# Engineering a nanobody against an HTH iclR-type domain-containing protein

The target is an HTH iclR-type domain-containing protein from Desulfobacterales.

Target sequence: MDIVSTDRPKMFFRKVTPADSSEIRLNADMIRLLMVIDENKDLLQISNEVGMDTSMLNQILPKLLELKLIEPVKKKNRFLSKKFLEDLRLNLSQAIGPMAQIVIEDTVAEMELKMSEIPGRQAAELISNIAREVPEENNQIEFKKTMIEIMKKNRL

Starting nanobody, numbered sequentially along the chain: QVQLQESGGGLVQPGGSLRLSCAASGSSPLILEMGWYRQAPGKQREQVATIILGGSTDYADSVKGRFTISRDNAKNTVYLQMNSLKPEDTAVYYCNAGWFNIKSGYYDSWGQGTQVTVSS

Backbone model:
């Protein structure tokens, strides 16, 4: 089956501080692209903001990668969104009431993470750790099932 | 817009090796990722190995240490070196390319598949 998919997961990039080169020569287009790159912007958004077509991106983006000035961000390495964390809080509140936010914050701290920088790849670990703080077994099971479904919808 | 041509499948004894190739062609798309997926009869298609623009690779746990993905940037060709093959590696192997076009967005292309059979 020769299928062309219209819904491939978006790809993101973030800037990287060069480790061993202080004098990298960049042309104007490379500088313009580098200034727009942000891990919260996909290629379509970047292309539109910088005014580059696909041909220009194909020339410039690989050069920035080769120079180690940017790196790709896999979906699982992106940080959890504010919306995901709010969904987590609301669903945990249904299981344990008003202490939900405190339990989330404590669990994130125990994982040695910042609330604003929780990697997507650790979403399952976070949910599992929080679930252990749900004392009623049926509520724990339901919380985990709901959060697994939410993770699937967000392709985590 | 991106066409994929696989080659290199076949019949091999357990412990043997095969090398799969996949060449991508088409008008100047930005190819973001290439890789190999496999599907055994009655099972879902699963990722085997991928390599993204920039060179980072990802492997299924079941093939780590035995399979190696690489690519030739000049030819837009990806390779899968399969060593220490086991009967459970038997499947149709599909090449996949993820690519981007500003007018069209993000797309996948799939090859037709190549059969790999590991049998004593």
């Amino acid at each position: 089956m020769d299928i062309v998919s219209t819904d491939r997961p978006k790809m993101f990039f973030r800037k990287v501080t060069p480790a061993d080169s202080s004098e990298i020569r960049l042309n104007a287009d490379m500088i313009r692209l580098l200034m727009v790159i942000d891990e919260n912007k996909d290629l379509l958004q970047i292309s539109n903001e910088v005014g580059m077509d696909t041909s220009m991106l194909n020339q410039i983006l690989p050069k920035l990668l080769e120079l180690k000035l940017i790196e790709p961000v896999k979906k699982k390495n992106r940080f959890l969104s504010k919306k995901f964390l709010e969904d987590l809080r609301l669903n945990l509140s249904q299981a344990i009431g008003p202490m939900a936010q405190i339990v989330i914050e404590d669990t994130v701290a125990e994982m040695e993470l910042k609330m604003s920088e929780i990697p997507g790849r650790q979403a399952a670990e976070l949910i599992s750790n929080i679930a252990r703080e749900v004392p009623e077994e049926n509520n724990q099971i339901e919380f985990k099932k709901t959060m697994i479904e939410i993770m699937k919808k967000n392709r985590l | 817009q991106v066409q994929l041509q696989e080659s290199g499948g076949g019949l091999v004894q357990p412990g043997g090796s095969l090398r799969l190739s996949c060449a991508a062609s088409g008008s100047s798309p930005l190819i973001l990722e290439m890789g190999w997926y496999r599907q055994a009869p009655g099972k879902q298609r699963e990722q085997v190995a991928t390599i993204i623009l920039g060179g980072s690779t990802d492997y299924a746990d079941s093939v780590k240490g035995r399979f190696t993905i690489s690519r030739d940037n000049a030819k837009n060709t990806v390779y899968l070196q399969m060593n220490s093959l086991k009967p459970e590696d038997t499947a149709v192997y599909y090449c996949n390319a993820g690519w981007f076009n500003i007018k069209s967005g993000y797309y996948d292309s799939w090859g037709q598949g190549t059969q790999v059979t590991v049998s004593s």

Nothing here has been tested at the bench: all structures and effects on binding are computed predictions.

## Design 1: p.Ile52Thr and p.Tyr106Trp

With p.Ile52Thr in CDR2 and p.Tyr106Trp in CDR3, predicted binding is far weaker than for the starting nanobody, which remains the reference. There, binder Ile52 rests against target Met11 and Pro72. Binder Tyr106 lies against target Lys10, Asp42 and Leu43 and hydrogen bonds to the Leu43 backbone.

Threonine offers less hydrophobic surface, while tryptophan enlarges the ring and lacks the hydroxyl. The mutant cannot be placed reliably on the target, however, and neither mutation can be singled out.

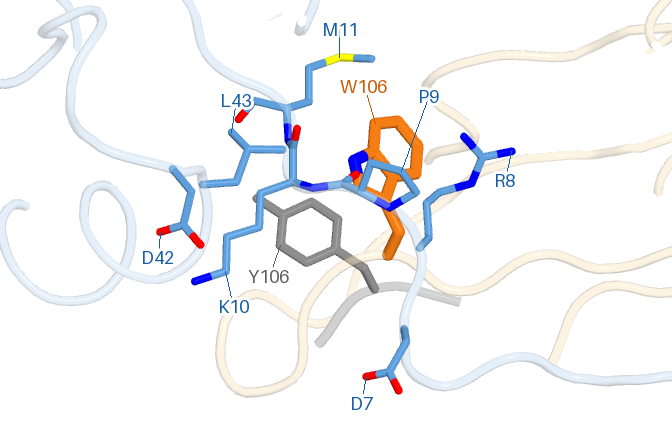
The p.Tyr106Trp mutation is overlaid on the reference pose, with the old side chain gray, the new one orange and target residues, including Lys10, Asp42 and Leu43, blue. These views use one predicted model apiece and draw its polar contacts as dashes; the text counts only contacts that most of the models share.

## Design 2: p.Leu30Tyr

The CDR1 mutation p.Leu30Tyr is predicted to impair binding severely, and the reference stays. Binder Leu30 sits against Asn58 in a target helix. The tyrosine design yields no dependable complex, so it is only an inference that a longer, rigid ring fits poorly beside this helix.

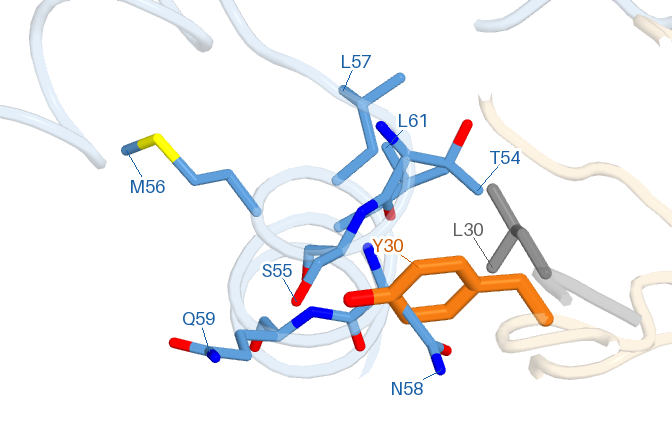
The p.Leu30Tyr mutation is overlaid on the reference pose near target Thr54, Asn58 and Leu61.

## Design 3: p.Leu53Ile

The design carrying p.Leu53Ile in CDR2 outperforms the reference in silico and replaces it. Binder Leu53 contacts target Pro62 and Leu65, whereas isoleucine keeps Leu65 and trades Pro62 for target Phe13. Elsewhere, binder Glu33 gains a salt bridge to target Lys74.

The two side chains are equal in size and similarly hydrophobic, so shape probably matters here. Branching closer to the backbone may suit the nonpolar surface formed by target Phe13 and Leu65.

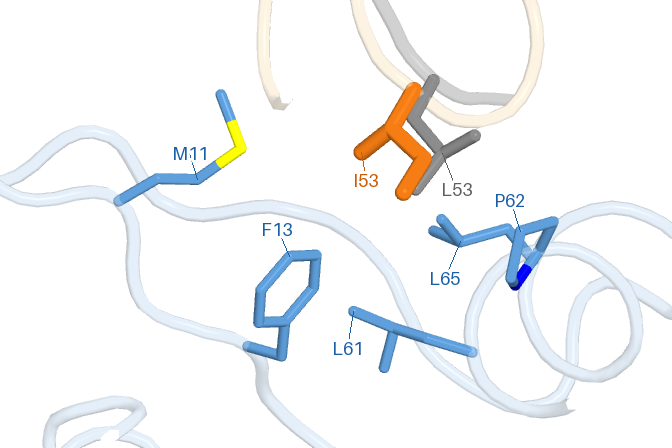
The p.Leu53Ile mutation is shown with target Phe13, Pro62 and Leu65.

## Design 4: p.Ser56Arg and p.Gly98Asn

Together, p.Ser56Arg in CDR2 and p.Gly98Asn in CDR3 are predicted to strengthen binding, and both enter the reference. Binder Ser56 has no consistent partner, while the longer arginine just reaches target Pro72. Binder Gly98 only grazes target Arg8, but asparagine settles against it.

A small polar side chain is a plausible neighbour for the target's charged arginine. Since the mutations arrive together, their separate contributions are unknown.

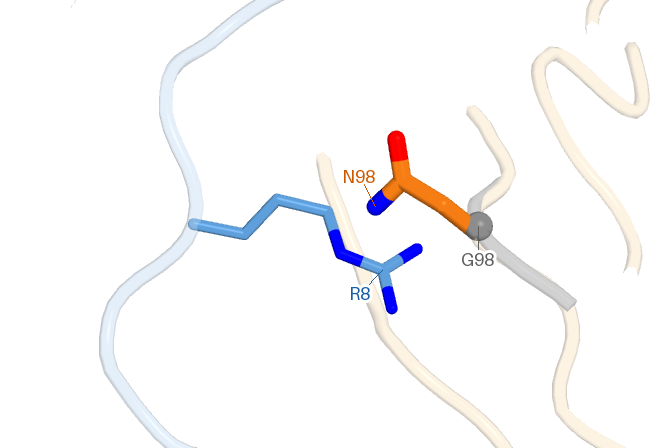
The p.Gly98Asn mutation is shown beside target Arg8.

## Design 5: p.Ser28Met and p.Leu30Tyr

Combining p.Ser28Met and p.Leu30Tyr in CDR1 is expected to hurt binding greatly, and neither is kept. In the reference, binder Ser28 brushes target Thr54 and Asn58, and binder Leu30 lies against target Asn58 and Leu61.

No trustworthy arrangement emerges for the mutant. Tyrosine alone is very damaging in design 2 and could account for this result, leaving the effect of methionine unresolved.

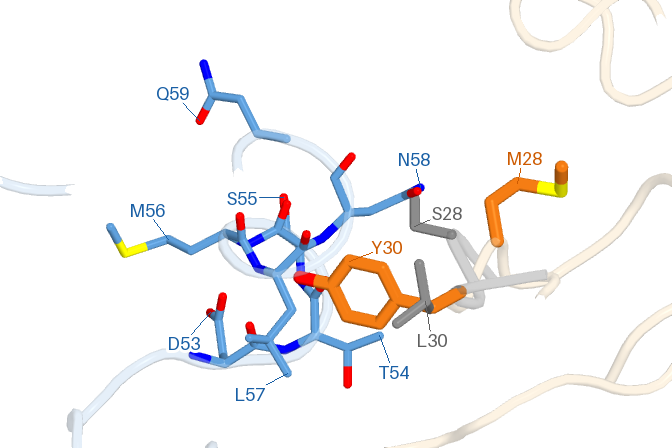
The p.Ser28Met and p.Leu30Tyr mutations are overlaid on the reference pose near target Thr54, Leu57 and Asn58.

## Design 6: p.Asn98Pro and p.Phe100Leu

With p.Asn98Pro and p.Phe100Leu in CDR3, the design underperforms in silico by a wide margin and is set aside. Binder Asn98 contacts target Arg8 in the reference, and binder Phe100 covers the helical target residues Leu43 and Leu44.

Proline restricts the backbone and removes a polar side chain, while leucine offers less surface than a phenyl ring. Either could be responsible, and the modelled complex is too uncertain to decide.

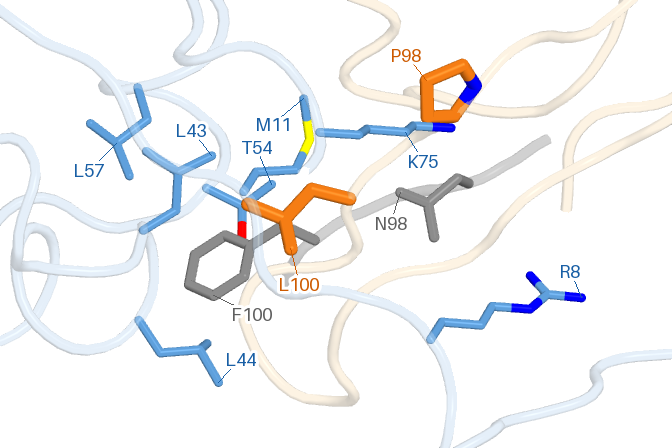
The p.Asn98Pro and p.Phe100Leu mutations are shown with target Arg8, Leu43 and Leu44.

## Design 7: p.Glu33Trp and p.Tyr106Lys

The pair p.Glu33Trp in CDR1 and p.Tyr106Lys in CDR3 is predicted to weaken binding sharply, so the reference is unchanged. Binder Glu33 forms salt bridges with target Arg8 and Lys74. Binder Tyr106 contacts target Lys10, Asp42 and Leu43 and hydrogen bonds to the target backbone at Met11 and Leu43.

Tryptophan cannot make those salt bridges, and lysine would bring positive charge near target Lys10. Both are plausible costs, although the mutant has no reliable placement in which to check them.

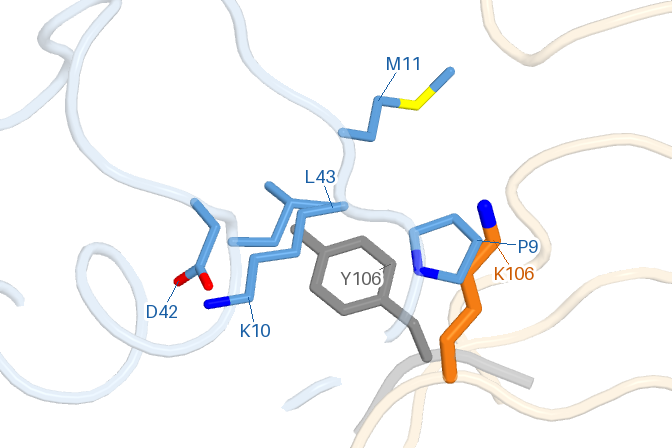
The p.Tyr106Lys mutation is shown with target Lys10, Met11, Asp42 and Leu43.

## Design 8: p.Pro29Ser and p.Asn98Trp

After p.Pro29Ser in CDR1 and p.Asn98Trp in CDR3, predicted binding is weaker, and neither is carried forward. The backbone of binder Pro29 hydrogen bonds to target Asn58, whereas serine only skims target Thr54 and Asn58. Binder Trp98 still contacts target Arg8. Elsewhere, binder Ile102 gains contact with target Asp53, but binder Asp108 loses its hydrogen bond to target Ser5.

Removing proline may loosen CDR1, or the bulky indole may disturb nearby polar contacts.

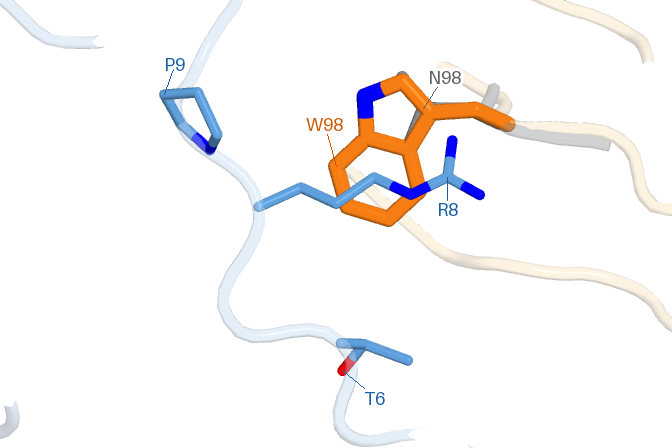
The p.Asn98Trp mutation is shown with target Thr6, Arg8 and Pro9.

## Design 9: p.Ile52Tyr and p.Ile102Phe

Introducing p.Ile52Tyr in CDR2 and p.Ile102Phe in CDR3 is predicted to impair binding, and the reference stands. Binder Tyr52 keeps target Met11 but exchanges target Pro72 for Lys74. Binder Phe102 retains isoleucine's contact with target Ser47 and its backbone hydrogen bond to target Thr54, and adds packing against target Asp53 and Thr54. Binder Tyr106 loses contact with target Asp42.

Added packing therefore need not help. One or both rings may be too bulky, but the contacts do not clearly explain the result.

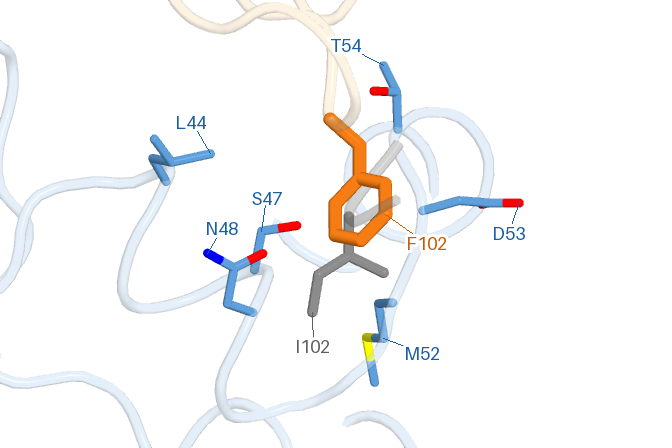
The p.Ile102Phe mutation is shown with target Ser47, Asp53 and Thr54.

## Design 10: p.Ile52Asp and p.Ile102Thr

At the same positions, p.Ile52Asp and p.Ile102Thr are predicted to improve binding, and both join the reference. Binder Asp52 makes only glancing contact with target Met11 and Pro72, where isoleucine sits closely. Binder Thr102 leaves target Ser47 for Asp53 and Thr54, keeping the backbone hydrogen bond to Thr54 and adding one through its side chain.

Threonine preserves isoleucine's branching and supplies a hydroxyl, which seems to suit this polar patch. The contribution of aspartate cannot be separated out.

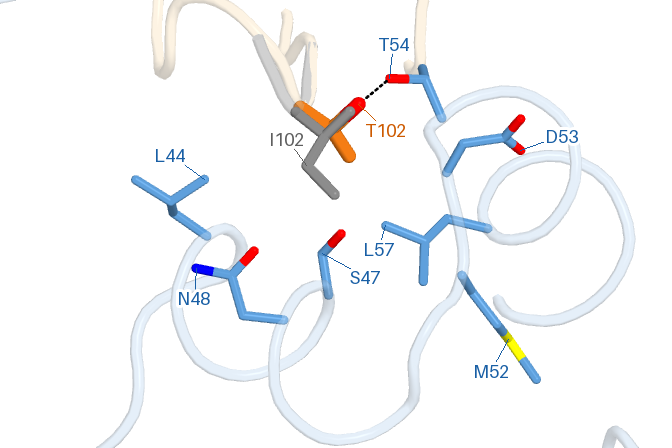
The p.Ile102Thr mutation is shown with target Ser47, Asp53 and Thr54.

## Design 11: p.Glu33Gln and p.Arg56Val

The design with p.Glu33Gln in CDR1 and p.Arg56Val in CDR2 underperforms the reference in silico and is dropped. Binder Glu33 pairs with target Arg8 and Lys74, and in the current reference binder Arg56 hydrogen bonds to the backbone of target Pro72. Neither replacement holds a lasting contact.

Hydrogen bonds also disappear from binder Tyr37 and Asn96 to target Arg8, and from binder Val2 to target Asp2. New ones link binder Asn98 to target Arg8 and binder Tyr106 to target Asp42. Glutamine resembles glutamate in shape, so the missing charge is a likely cost, though valine may contribute too.

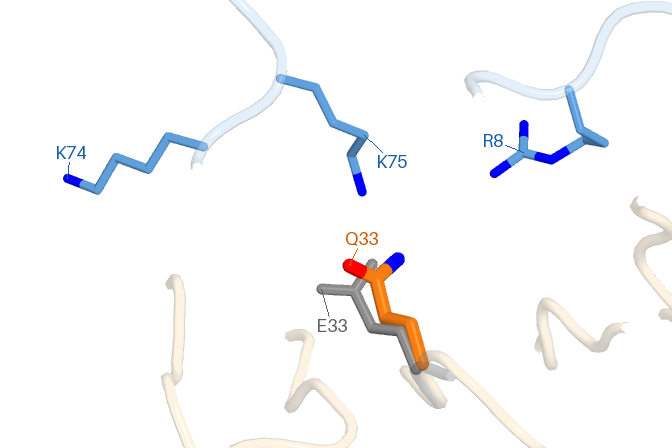
The p.Glu33Gln mutation is shown with target Arg8, Lys74 and Lys75.

## Design 12: p.Asp108Gln

On its own, p.Asp108Gln in CDR3 is expected to hurt binding and is not retained. Binder Asp108 lies against target Arg8 in a salt bridge, hydrogen bonds to target Ser5 and pairs its backbone with that of target Ile3. Glutamine replaces all this with packing against target Val4.

The losses spread: binder Val2 parts from target Asp2, binder Leu30 from target Leu61, and binder Glu33 from target Arg8. Aspartate appears to help position the wider interface, whether through charge, length or both.

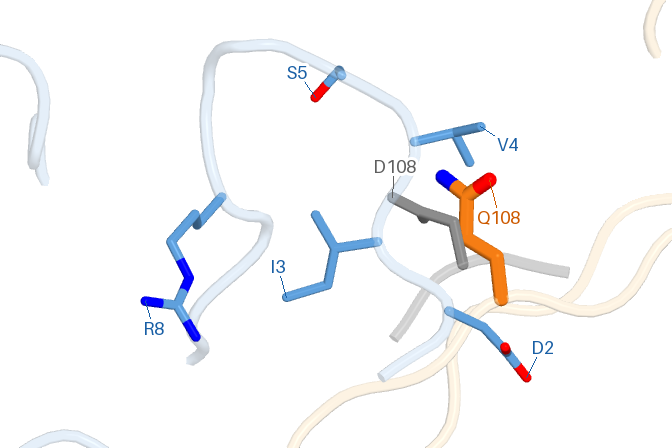
The p.Asp108Gln mutation is shown with target Ile3, Val4, Ser5 and Arg8.

## Design 13: p.Tyr106Asp and p.Tyr107Asn

With p.Tyr106Asp and p.Tyr107Asn in CDR3, predicted binding is essentially unchanged, and the reference keeps its tyrosines. Binder Asp106 retains only the contact with target Lys10, giving up tyrosine's interactions with target Ser5, Met11, Asp42 and Leu43. Binder Tyr107 lies along target Ile3 and Val4, whereas asparagine finds no regular partner. Binder Val2 and Trp99 also lose target Asp2, and binder Asp108 loses its backbone bond to target Ile3.

The contacts do not explain why these losses are tolerated. The result cautions against blaming designs 1 and 7 simply on the absence of binder Tyr106.

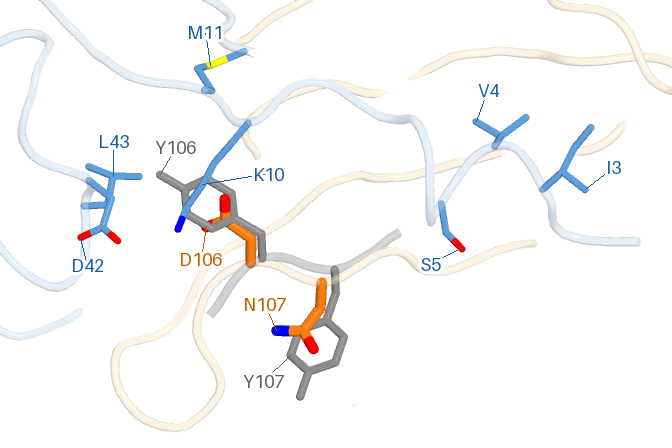
The p.Tyr106Asp and p.Tyr107Asn mutations are shown with target Ile3, Val4, Lys10, Asp42 and Leu43.

## Design 14: p.Thr102Leu

The CDR3 mutation p.Thr102Leu is predicted to weaken binding, so threonine stays. Leucine keeps the contact with target Asp53 and the backbone hydrogen bond to target Thr54, but loses both packing and side-chain hydrogen bonding to Thr54. Binder Leu30 gains contact with target Leu43.

This design isolates binder position 102 and supports the inference that a compact, hydroxyl-bearing side chain suits it better than a larger hydrophobic one.

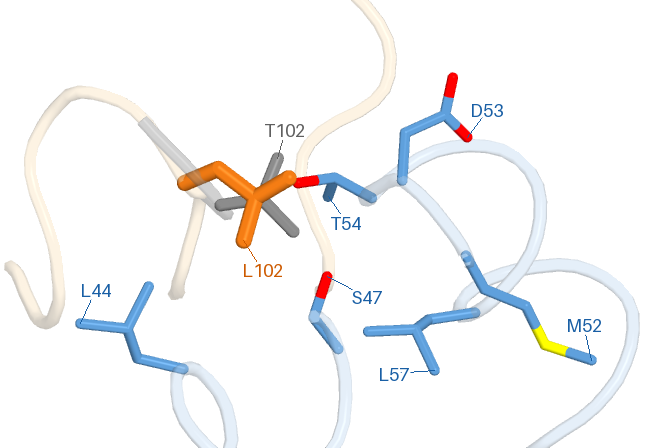
The p.Thr102Leu mutation is shown with target Ser47, Asp53 and Thr54.

## Design 15: p.Asp108Glu

With p.Asp108Glu in CDR3, predicted binding is weaker, and the reference holds. Glutamate preserves the packing and salt bridge with target Arg8 but loses the hydrogen bonds to target Ile3 and Ser5. Binder Val2, Leu30 and Glu33 lose the same contacts as in design 12.

Charge alone is evidently insufficient. Glutamate and glutamine are both a methylene longer than aspartate, which suggests that a short reach lets this residue engage target Arg8 while its backbone stays beside target Ile3.

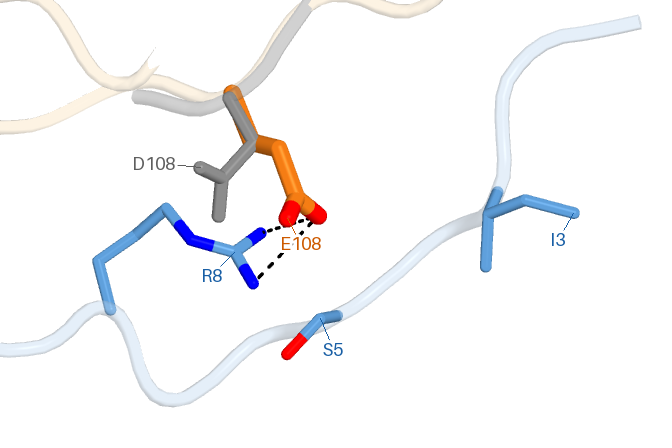
The p.Asp108Glu mutation is shown with target Ile3, Ser5 and Arg8.

## Design 16: p.Gly54Tyr and p.Asn96Gly

The design combining p.Gly54Tyr in CDR2 and p.Asn96Gly in CDR3 greatly underperforms in silico and is not adopted. Binder Gly54 lies just within reach of target Leu65 and Pro72, and binder Asn96 hydrogen bonds to target Arg8.

Tyrosine may crowd the first site, while glycine removes the hydrogen-bonding side chain at the second. Without a credible model of the complex, the cause remains open.

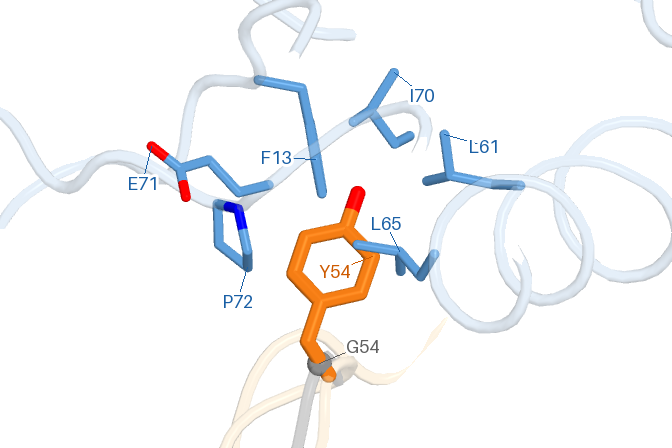
The p.Gly54Tyr mutation is overlaid on the reference pose near target Phe13, Leu65 and Pro72.

## What the target wants from a binder

The best overall is design 10, carrying p.Ile52Asp, p.Leu53Ile, p.Ser56Arg, p.Gly98Asn and p.Ile102Thr. Its predicted binding is far stronger than that of the starting nanobody, and its interface is modelled with moderate confidence.

Final sequence: QVQLQESGGGLVQPGGSLRLSCAASGSSPLILEMGWYRQAPGKQREQVATIDIGGRTDYADSVKGRFTISRDNAKNTVYLQMNSLKPEDTAVYYCNANWFNTKSGYYDSWGQGTQVTVSS

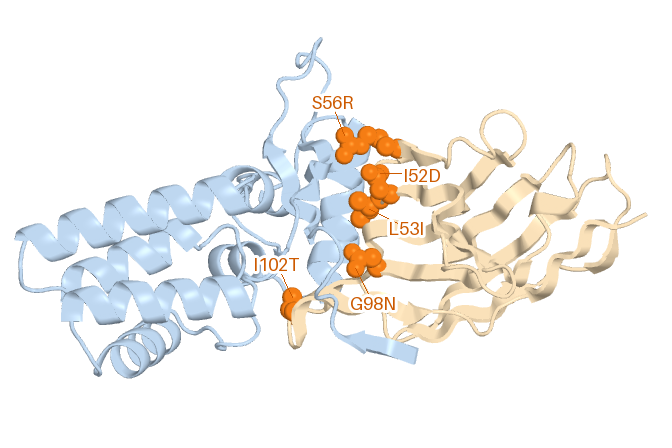
The whole final complex is shown with the target pale blue, the binder pale orange and the side chains that differ from the start as orange spheres.

The predictions favor acidic and polar groups around target Arg8. Binder Glu33 bridges it and target Lys74, with support at Arg8 from binder Tyr37, Asn96 and Asn98. Binder position 108 prefers the short aspartate, which also engages target Ile3 and Ser5, and position 102 prefers threonine beside target Thr54.

On the target's helices, the predictions favor hydrophobic side chains of matching shape: binder Leu30 against target Asn58 and Leu61, binder Ile53 against target Leu65 and neighbouring Phe13, and binder Phe100 against target Leu43 and Leu44. Single mutations support the choices at binder positions 30, 53, 102 and 108. Evidence for binder Glu33, Asp52, Arg56, Asn96, Asn98 and Phe100 comes only from paired mutations, and binder Tyr106 and Tyr107 can be replaced together by aspartate and asparagine despite their extensive contacts.

The predictions argue against tyrosine at binder position 30, leucine at 102 and longer side chains at 108. More tentatively, they disfavor large rings at 52, 54, 98 and 102, and removing the charged or polar groups that surround target Arg8.